# A Nanobody Against a UBC Core Domain-Containing Protein

The site on this UBC core domain-containing protein posed a problem of mixed chemistry. Its helices and loops presented nonpolar side chains among polar and charged groups, so a binder had to cover the former while compensating the latter for any water displaced. All structures and binding outcomes here came from computation, not experiment.

Target: MASIPARAVNLGRQMAAIKAVIPGVQAAVRGGELVCTFTLQPTTASRNYTVRIVYRHRRRPRVTITDPPLALHPNATALPHVYPDGDLCLYLPGEWNEHMFLSNTILPWTSAWLLHYELWLVLGRWTGSGDDHVVPPPASRIR

Starting nanobody: QLQLVESGGGLVQAGGSMRLSCAASGTSFIFWMGWHRQAPGKQRELVAKIMPRIALYDDSVKGRFTISRDNTKNTVYLQMNSLKVEDTAVYYCAASSLINGEFNYWGQGTQVTVSS

Folding the sequences together gives this model.
């Protein structure tokens, strides 16, 4: 991802860039809103997830997992690293802005979130960035 | 399409250090970048892989090798410390542009030889 556009990336360019990465994506722009739905598998050992992205200018991209329903670790009462409305918390304030492509940022960040979620189901603690600066288990869990 | 070019291999004494680099060029988006290695008579194995916000390592290299990525240059690095004779292999840079995580682009490989 060689550059960040000087101006906000319009919804059509966002959609085109996502379609280039995911040829089978269901994506449309209607009424100033981009909606994308696709299947994502973070690693070859991961399960498949149906991801939905909803984005409009001057709003954060909202990302949800529509299938499967996300399970909780036995000791948890809620998913970590989600917003109150249930969409994924993928980045810190200032890390994303509308000059960036969703395809270069939100897509890989969603994949990373899902992998950390899979590790969290086993470990009970979040291995991603933030307060849980815990290194993931050894590579023996990747295949 | 994506092209991967490795550099930095060579001969090193056991206990020494070496840094591999891999530059990606082309138009394909990249989910994962990583390093695999293949020792004589053995199958190719994952050494380390990285995407934004996560790096993963094979047990045999954990604590000795560090993978990192320069997102502005689409370049991945493998810093190899405390090298052992059993680290001798051809090291391949790899990238995944697939949403299923499969590595679908490969470099030509660079030889790393660790002498006792």
């Amino acid at each position: 991802m060689a550059s960040i556009p000087a101006r906000a990336v319009n919804l059509g360019r966002q959609m085109a860039a996502i379609k280039a990465v995911i040829p089978g994506v269901q994506a449309a722009v209607r009424g100033g809103e981009l909606v994308c739905t696709f299947t994502l598998q973070p690693t070859t050992a991961s399960r498949n997830y149906t991801v939905r992205i909803v984005y409009r200018h001057r709003r954060r991209p909202r990302v949800t997992i529509t299938d499967p329903p996300l399970a909780l670790h036995p000791n948890a009462t809620a998913l970590p690293h989600v917003y109150p409305d249930g969409d994924l918390c993928l980045y810190l304030p200032g890390e994303w802005n509308e000059h960036m492509f969703l395809s270069n940022t939100i897509l890989p960040w969603t994949s990373a979130w899902l992998l950390h979620y899979e590790l969290w189901l086993v470990l009970g603690r979040w291995t991603g960035s933030g307060d849980d600066h815990v290194v993931p288990p050894p590579a023996s869990r990747i295949r | 399409q994506l092209q991967l070019v490795e550099s930095g291999g060579g001969l090193v004494q056991a206990g020494g250090s070496m840094r591999l680099s891999c530059a990606a060029s082309g138009t394909s988006f990249i989910f994962w970048m990583g390093w695999h290695r293949q020792a004589p008579g053995k199958q190719r194995e994952l050494v380390a892989k990285i995407m934004p916000r996560i790096a993963l390592y094979d047990d045999s290299v954990k604590g000795r090798f560090t993978i990192s990525r320069d997102n502005t240059k689409n370049t991945v690095y493998l810093q190899m410390n405390s090298l052992k004779v059993e680290d001798t292999a051809v090291y391949y840079c790899a990238a995944s542009s697939l949403i299923n995580g499969e590595f679908n682009y490969w470099g030509q490989g660079t030889q790393v030889t660790v002498s006792s």

Numbering runs sequentially along each chain and follows no antibody convention. Every edit was made to the template, meaning the best nanobody so far.

## 1. Asn100 to Ser

Asn100 to Ser gave a worse predicted binder. In the template, this CDR3 asparagine rested against target Gln41. Serine may have been too short to keep that contact, but the variant could not be placed reliably.

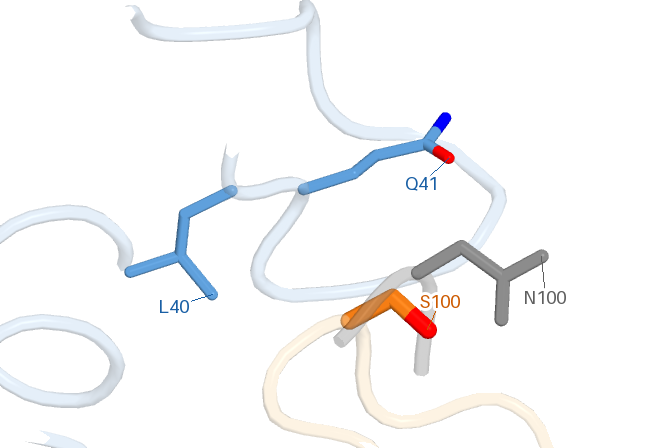
Asn100 to Ser, overlaid on the template pose near target Leu40 and Gln41, with the old side chain gray, the new orange and target residues blue. Throughout, dashed lines are the polar contacts of just the one model drawn; the text goes by what most predictions agree on, which may be fewer bonds.

## 2. Ile99 to Leu

The Ile99 to Leu variant was predicted to bind more strongly and became the template. Both CDR3 side chains lay against target Ile22 and Leu40. Leucine lost a backbone hydrogen bond with target Gln41, and binder Pro52 left target Pro108, so the contacts alone did not explain the gain. Branching farther from the backbone may have eased the fit.

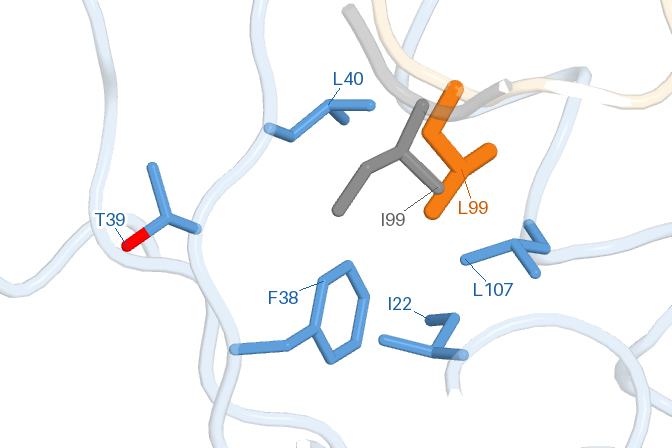
Ile99 to Leu beside target Ile22, Leu40 and Leu107.

## 3. Leu56 to Phe and Leu99 to Thr

Leu56 to Phe with Leu99 to Thr was predicted to strongly disfavor complex formation. Leu56, in CDR2, had touched target Leu115, while Leu99 had covered target Ile22 and Leu40. No dependable binding geometry emerged, and either added bulk or added polarity could have been responsible.

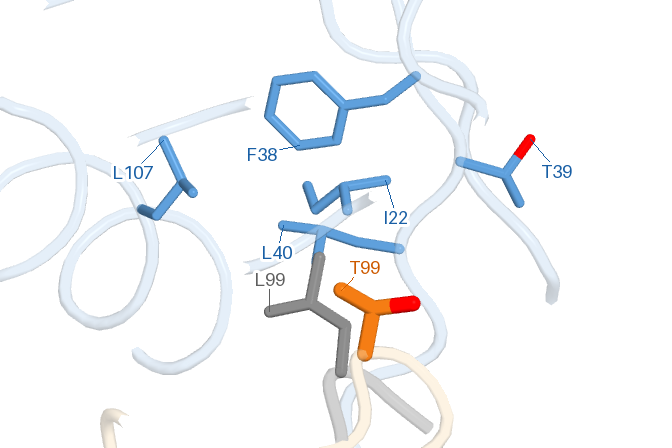
Leu99 to Thr among target Ile22, Phe38 and Leu40.

## 4. Phe31 to Leu and Leu56 to Val

Phe31 to Leu with Leu56 to Val gave a far worse predicted binder. The CDR1 ring had spanned target Val21, Leu107 and Pro108, and Leu56 had reached target Leu115. Both edits removed nonpolar surface, a plausible cost, although the variant's placement was uncertain.

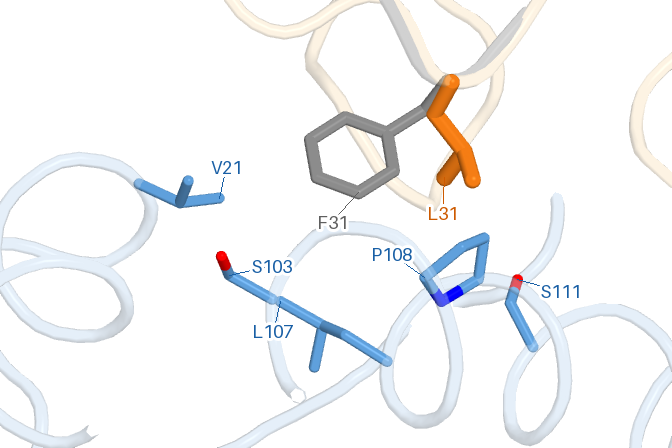
Phe31 to Leu, overlaid on the template pose near target Val21, Leu107 and Pro108.

## 5. Trp32 to Tyr and Leu99 to Thr

With Trp32 to Tyr and Leu99 to Thr, modelled binding was weaker than the template's. In CDR1, Trp32 had contacted target Leu115 and hydrogen-bonded to the backbone of target Pro42, whereas tyrosine only grazed that proline. Thr99 kept target Ile22 and Leu40 and restored the backbone bond with Gln41. Binder Lys49 bonded to target Pro42 and binder Pro52 regained target Pro108, but these additions apparently did not compensate.

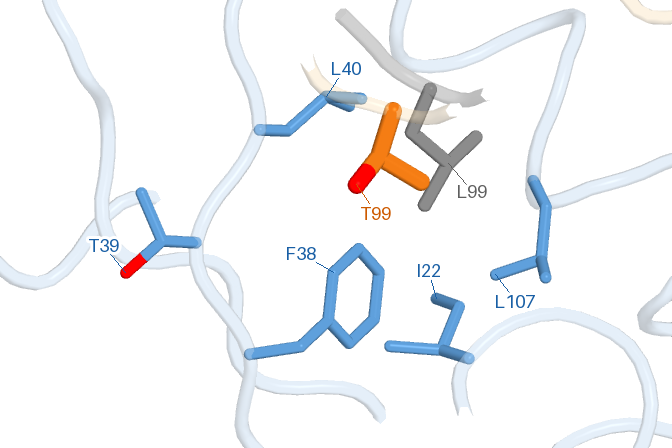
Leu99 to Thr beside target Ile22, Leu40 and Leu107.

## 6. Met51 to Leu and Ala55 to Glu

Met51 to Leu with Ala55 to Glu was predicted to greatly favor complex formation, and both CDR2 edits entered the template. Methionine had lain on target Ser111 and Ala112; leucine met Pro108 and Ser111 on the same helix. The nanobody shifted, returning its Pro52 to target Pro108 and breaking the bond from its Trp32 to target Pro42. Position 55 made no lasting contact before or after, but neither edit was tested alone.

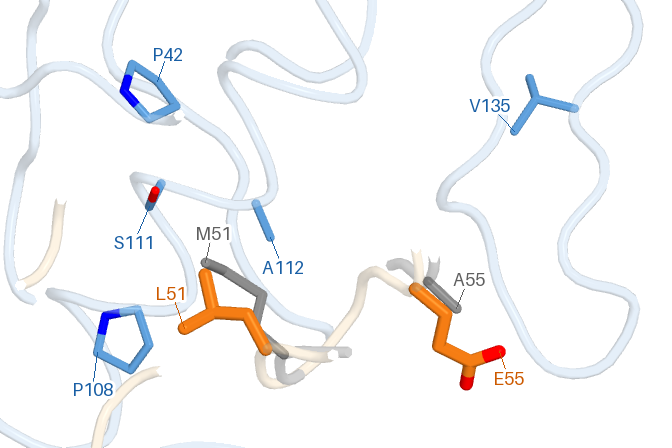
Met51 to Leu and Ala55 to Glu with target Pro108, Ser111 and Ala112.

## 7. Phe29 to Leu and Pro52 to Gln

Phe29 to Leu with Pro52 to Gln gave a much poorer predicted binder. In CDR1, Leu29 kept target Val21 but lost Asn104. Gln52 exchanged target Pro108 for Trp109, Ala112 and a hydrogen bond to the Leu90 backbone. The nanobody moved and gained contacts elsewhere, but its Arg53 lost target Trp109 and hydrogen bonds to Leu90 and His116, which may have outweighed those gains.

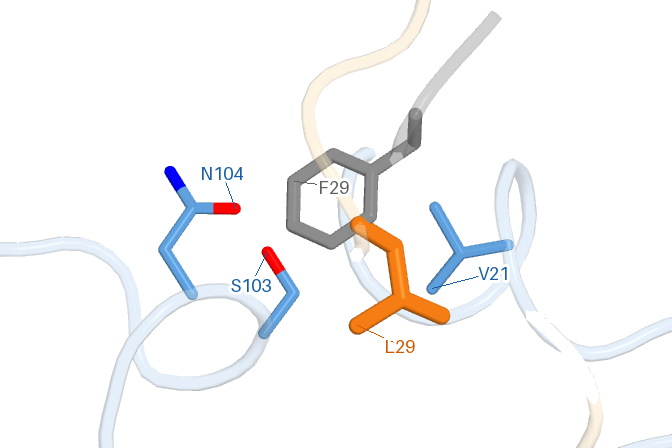
Phe29 to Leu beside target Val21, Ser103 and Asn104.

## 8. Ile30 to Val and Pro52 to Ala

The design carrying Ile30 to Val and Pro52 to Ala was computed to bind far less strongly. Ile30, in CDR1, had no stable target partner, while Pro52 had met target Pro108. Losing proline's rigidity may have loosened CDR2, though no trustworthy complex was available to show it.

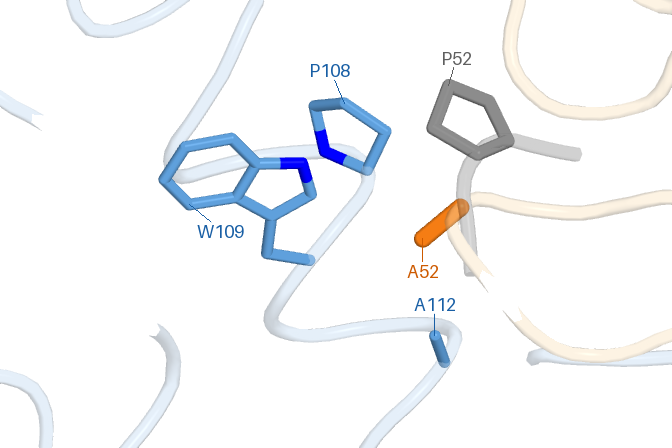
Pro52 to Ala near target Pro108, Trp109 and Ala112.

## 9. Leu51 to Phe

Leu51 to Phe was expected to sharply disfavor complex formation. Leucine had fitted against target Pro108 and Ser111, and the variant found no convincing placement. The rigid ring was probably too large for the space beside this helix.

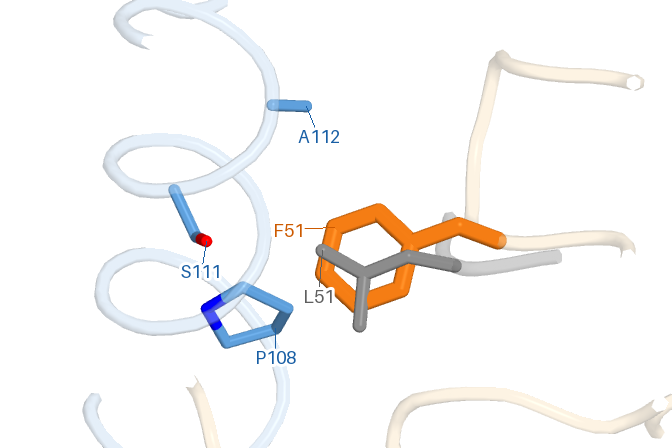
Leu51 to Phe beside target Pro108, Ser111 and Ala112.

## 10. Phe29 to Ile and Trp32 to Tyr

Phe29 to Ile with Trp32 to Tyr gave a far worse modelled binder. Phe29 had covered target Val21 and Asn104, and Trp32 had met target Leu115; the new contacts could not be assigned. Both designs containing Tyr32 lost ground, which suggested a preference for tryptophan without isolating it.

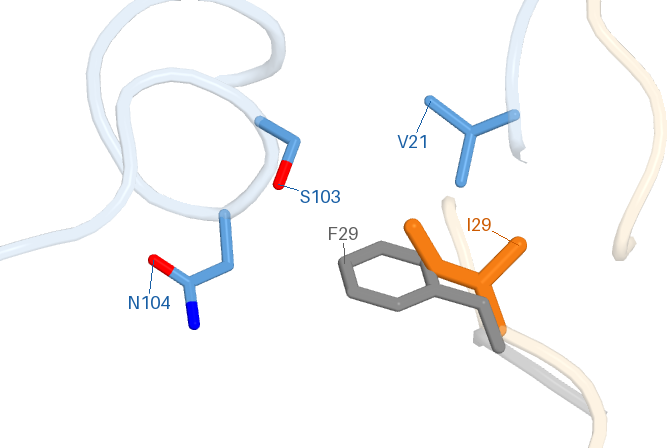
Phe29 to Ile, overlaid on the template pose near target Val21 and Asn104.

## 11. Phe29 to Val and Leu99 to Ser

With Phe29 to Val and Leu99 to Ser, predicted binding fell below the template's. Val29 retained target Val21 and Asn104 and added Ser103. Ser99 traded target Leu107 for Ile22 and a backbone bond with Gln41. As the nanobody shifted, it gained some contacts, but its Leu51 lost target Pro108 and its Arg53 lost target Trp109. Small, polar serine may have covered the hydrophobic patch poorly.

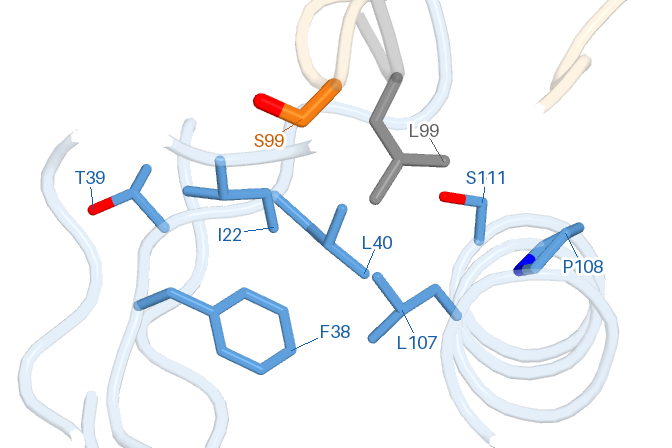
Leu99 to Ser among target Ile22, Leu40 and Leu107.

## 12. Leu56 to Glu

Leu56 to Glu was predicted to heavily disfavor complex formation. Leucine had only brushed target Thr43 and Leu115, and the variant's geometry was unresolved, so contacts did not explain so large a loss. A charge near nonpolar surface may have been costly.

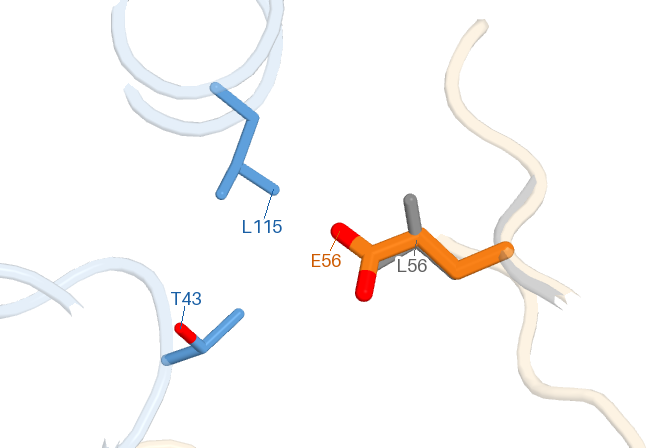
Leu56 to Glu, overlaid on the template pose near target Thr43 and Leu115.

## 13. Leu99 to Val

Leu99 to Val gave a much worse predicted binder. Leucine had reached target Leu107, whereas valine met target Ile22 in a shifted complex. The shorter, beta-branched side chain presumably lacked leucine's reach and shape.

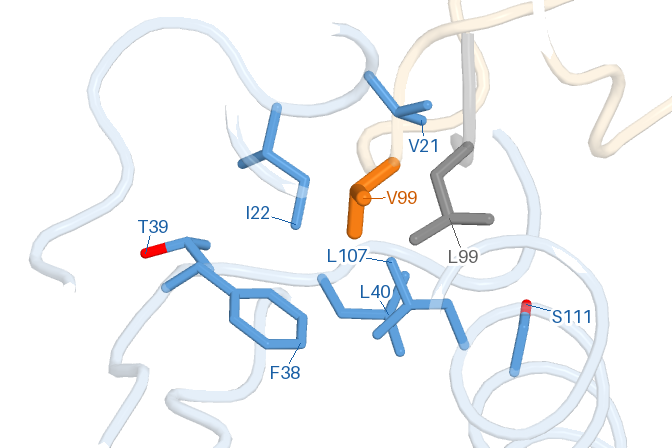
Leu99 to Val among target Ile22, Leu40 and Leu107.

## 14. Phe29 to Val and Phe31 to Tyr

The design with Phe29 to Val and Phe31 to Tyr was predicted to bind more strongly and became the template. Tyr31 preserved the ring's contacts with target Val21 and Pro108 and added a hydrogen bond to the Ser103 backbone. Val29 only skimmed target Val21 and Asn104, which phenylalanine had covered, and binder Leu99 gained target Pro108. The new hydroxyl offered a plausible explanation, although the edits were not separated.

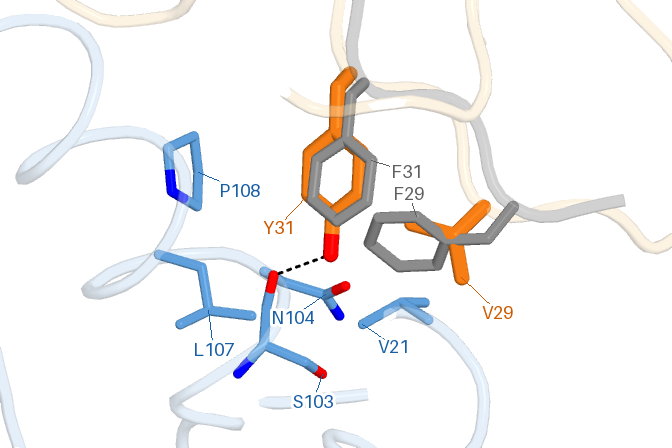
Phe29 to Val and Phe31 to Tyr with target Val21, Ser103, Asn104 and Pro108.

## 15. Tyr31 to Ile and Leu51 to Val

Tyr31 to Ile with Leu51 to Val was computed to strongly disfavor complex formation. Isoleucine lacked the ring and hydroxyl that had engaged target Val21, Pro108 and Ser103. Valine shortened a side chain that had spanned target Pro108, Ser111 and Ala112. Either loss could have mattered, and no reliable arrangement was found.

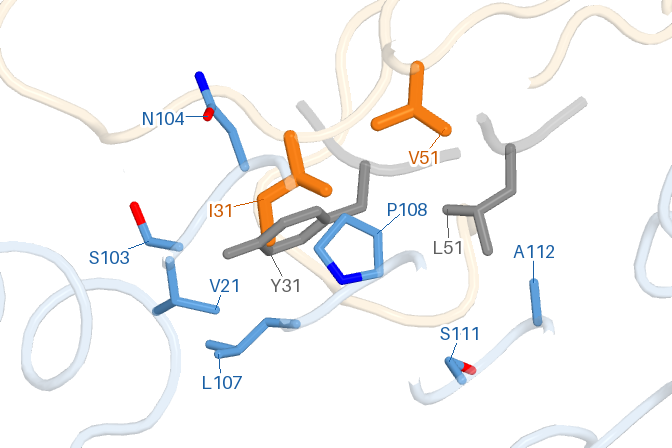
Tyr31 to Ile and Leu51 to Val with target Val21, Ser103, Pro108 and Ser111.

## 16. Leu99 to Phe and Glu102 to Asp

Leu99 to Phe with Glu102 to Asp gave a far worse predicted binder. Phe99 kept target Ile22, Leu40, Leu107 and Pro108, added Val21, Phe38 and Ser111, and formed a backbone bond with Val21. Also in CDR3, Asp102 lost glutamate's faint contact with target Thr44. Binder Leu51 lost target Ser111 and Ala112, so the larger ring may have won its contacts at CDR2's expense.

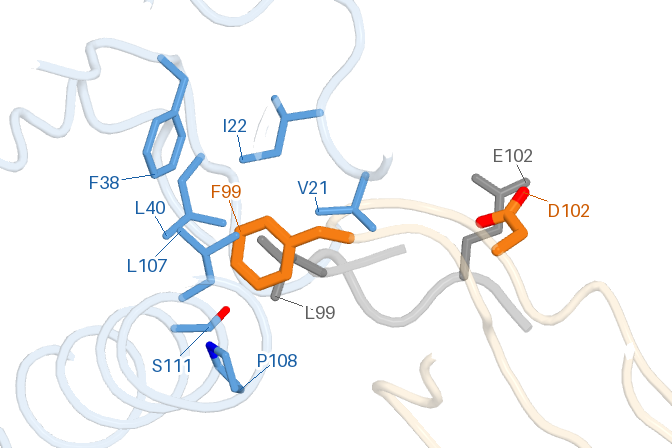
Leu99 to Phe and Glu102 to Asp with target Val21, Phe38, Leu107 and Ser111.

## What the Target Wants

Design 14 was the best overall, with predicted binding far better than the starting nanobody's. It carried Phe29 to Val, Phe31 to Tyr, Met51 to Leu, Ala55 to Glu and Ile99 to Leu.

Final nanobody: QLQLVESGGGLVQAGGSMRLSCAASGTSVIYWMGWHRQAPGKQRELVAKILPRIELYDDSVKGRFTISRDNTKNTVYLQMNSLKVEDTAVYYCAASSLLNGEFNYWGQGTQVTVSS

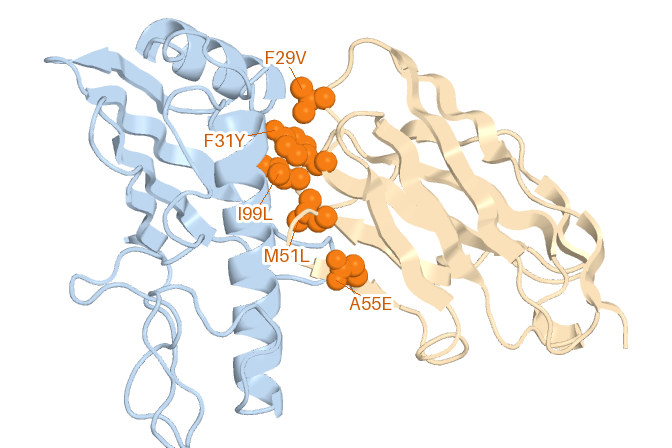
The final complex, with the target pale blue, the nanobody pale orange and side chains that differ from the start as orange spheres.

The predictions favored a closely fitted hydrophobic center around target Pro108. The binder supplied leucine at 99 against target Ile22, Leu40 and Leu107, leucine at 51 and proline at 52 along the helix, and at 31 an aromatic ring able to hydrogen-bond to target Ser103. Around this center, in a confidently modelled interface, binder Trp32 and Ile54 covered target Leu115, binder Arg53 formed a salt bridge with target Glu95, and binder Asn100 met target Gln41.

As single edits, the predictions disfavored phenylalanine at 51, glutamate at 56, beta-branched residues at 99 and serine at 100. Paired edits argued less conclusively against aliphatic residues at 31, polar or aromatic residues at 99, and replacing Trp32 or Pro52. Overall, they favored side chains of matching size and shape over those that simply touched more of the target.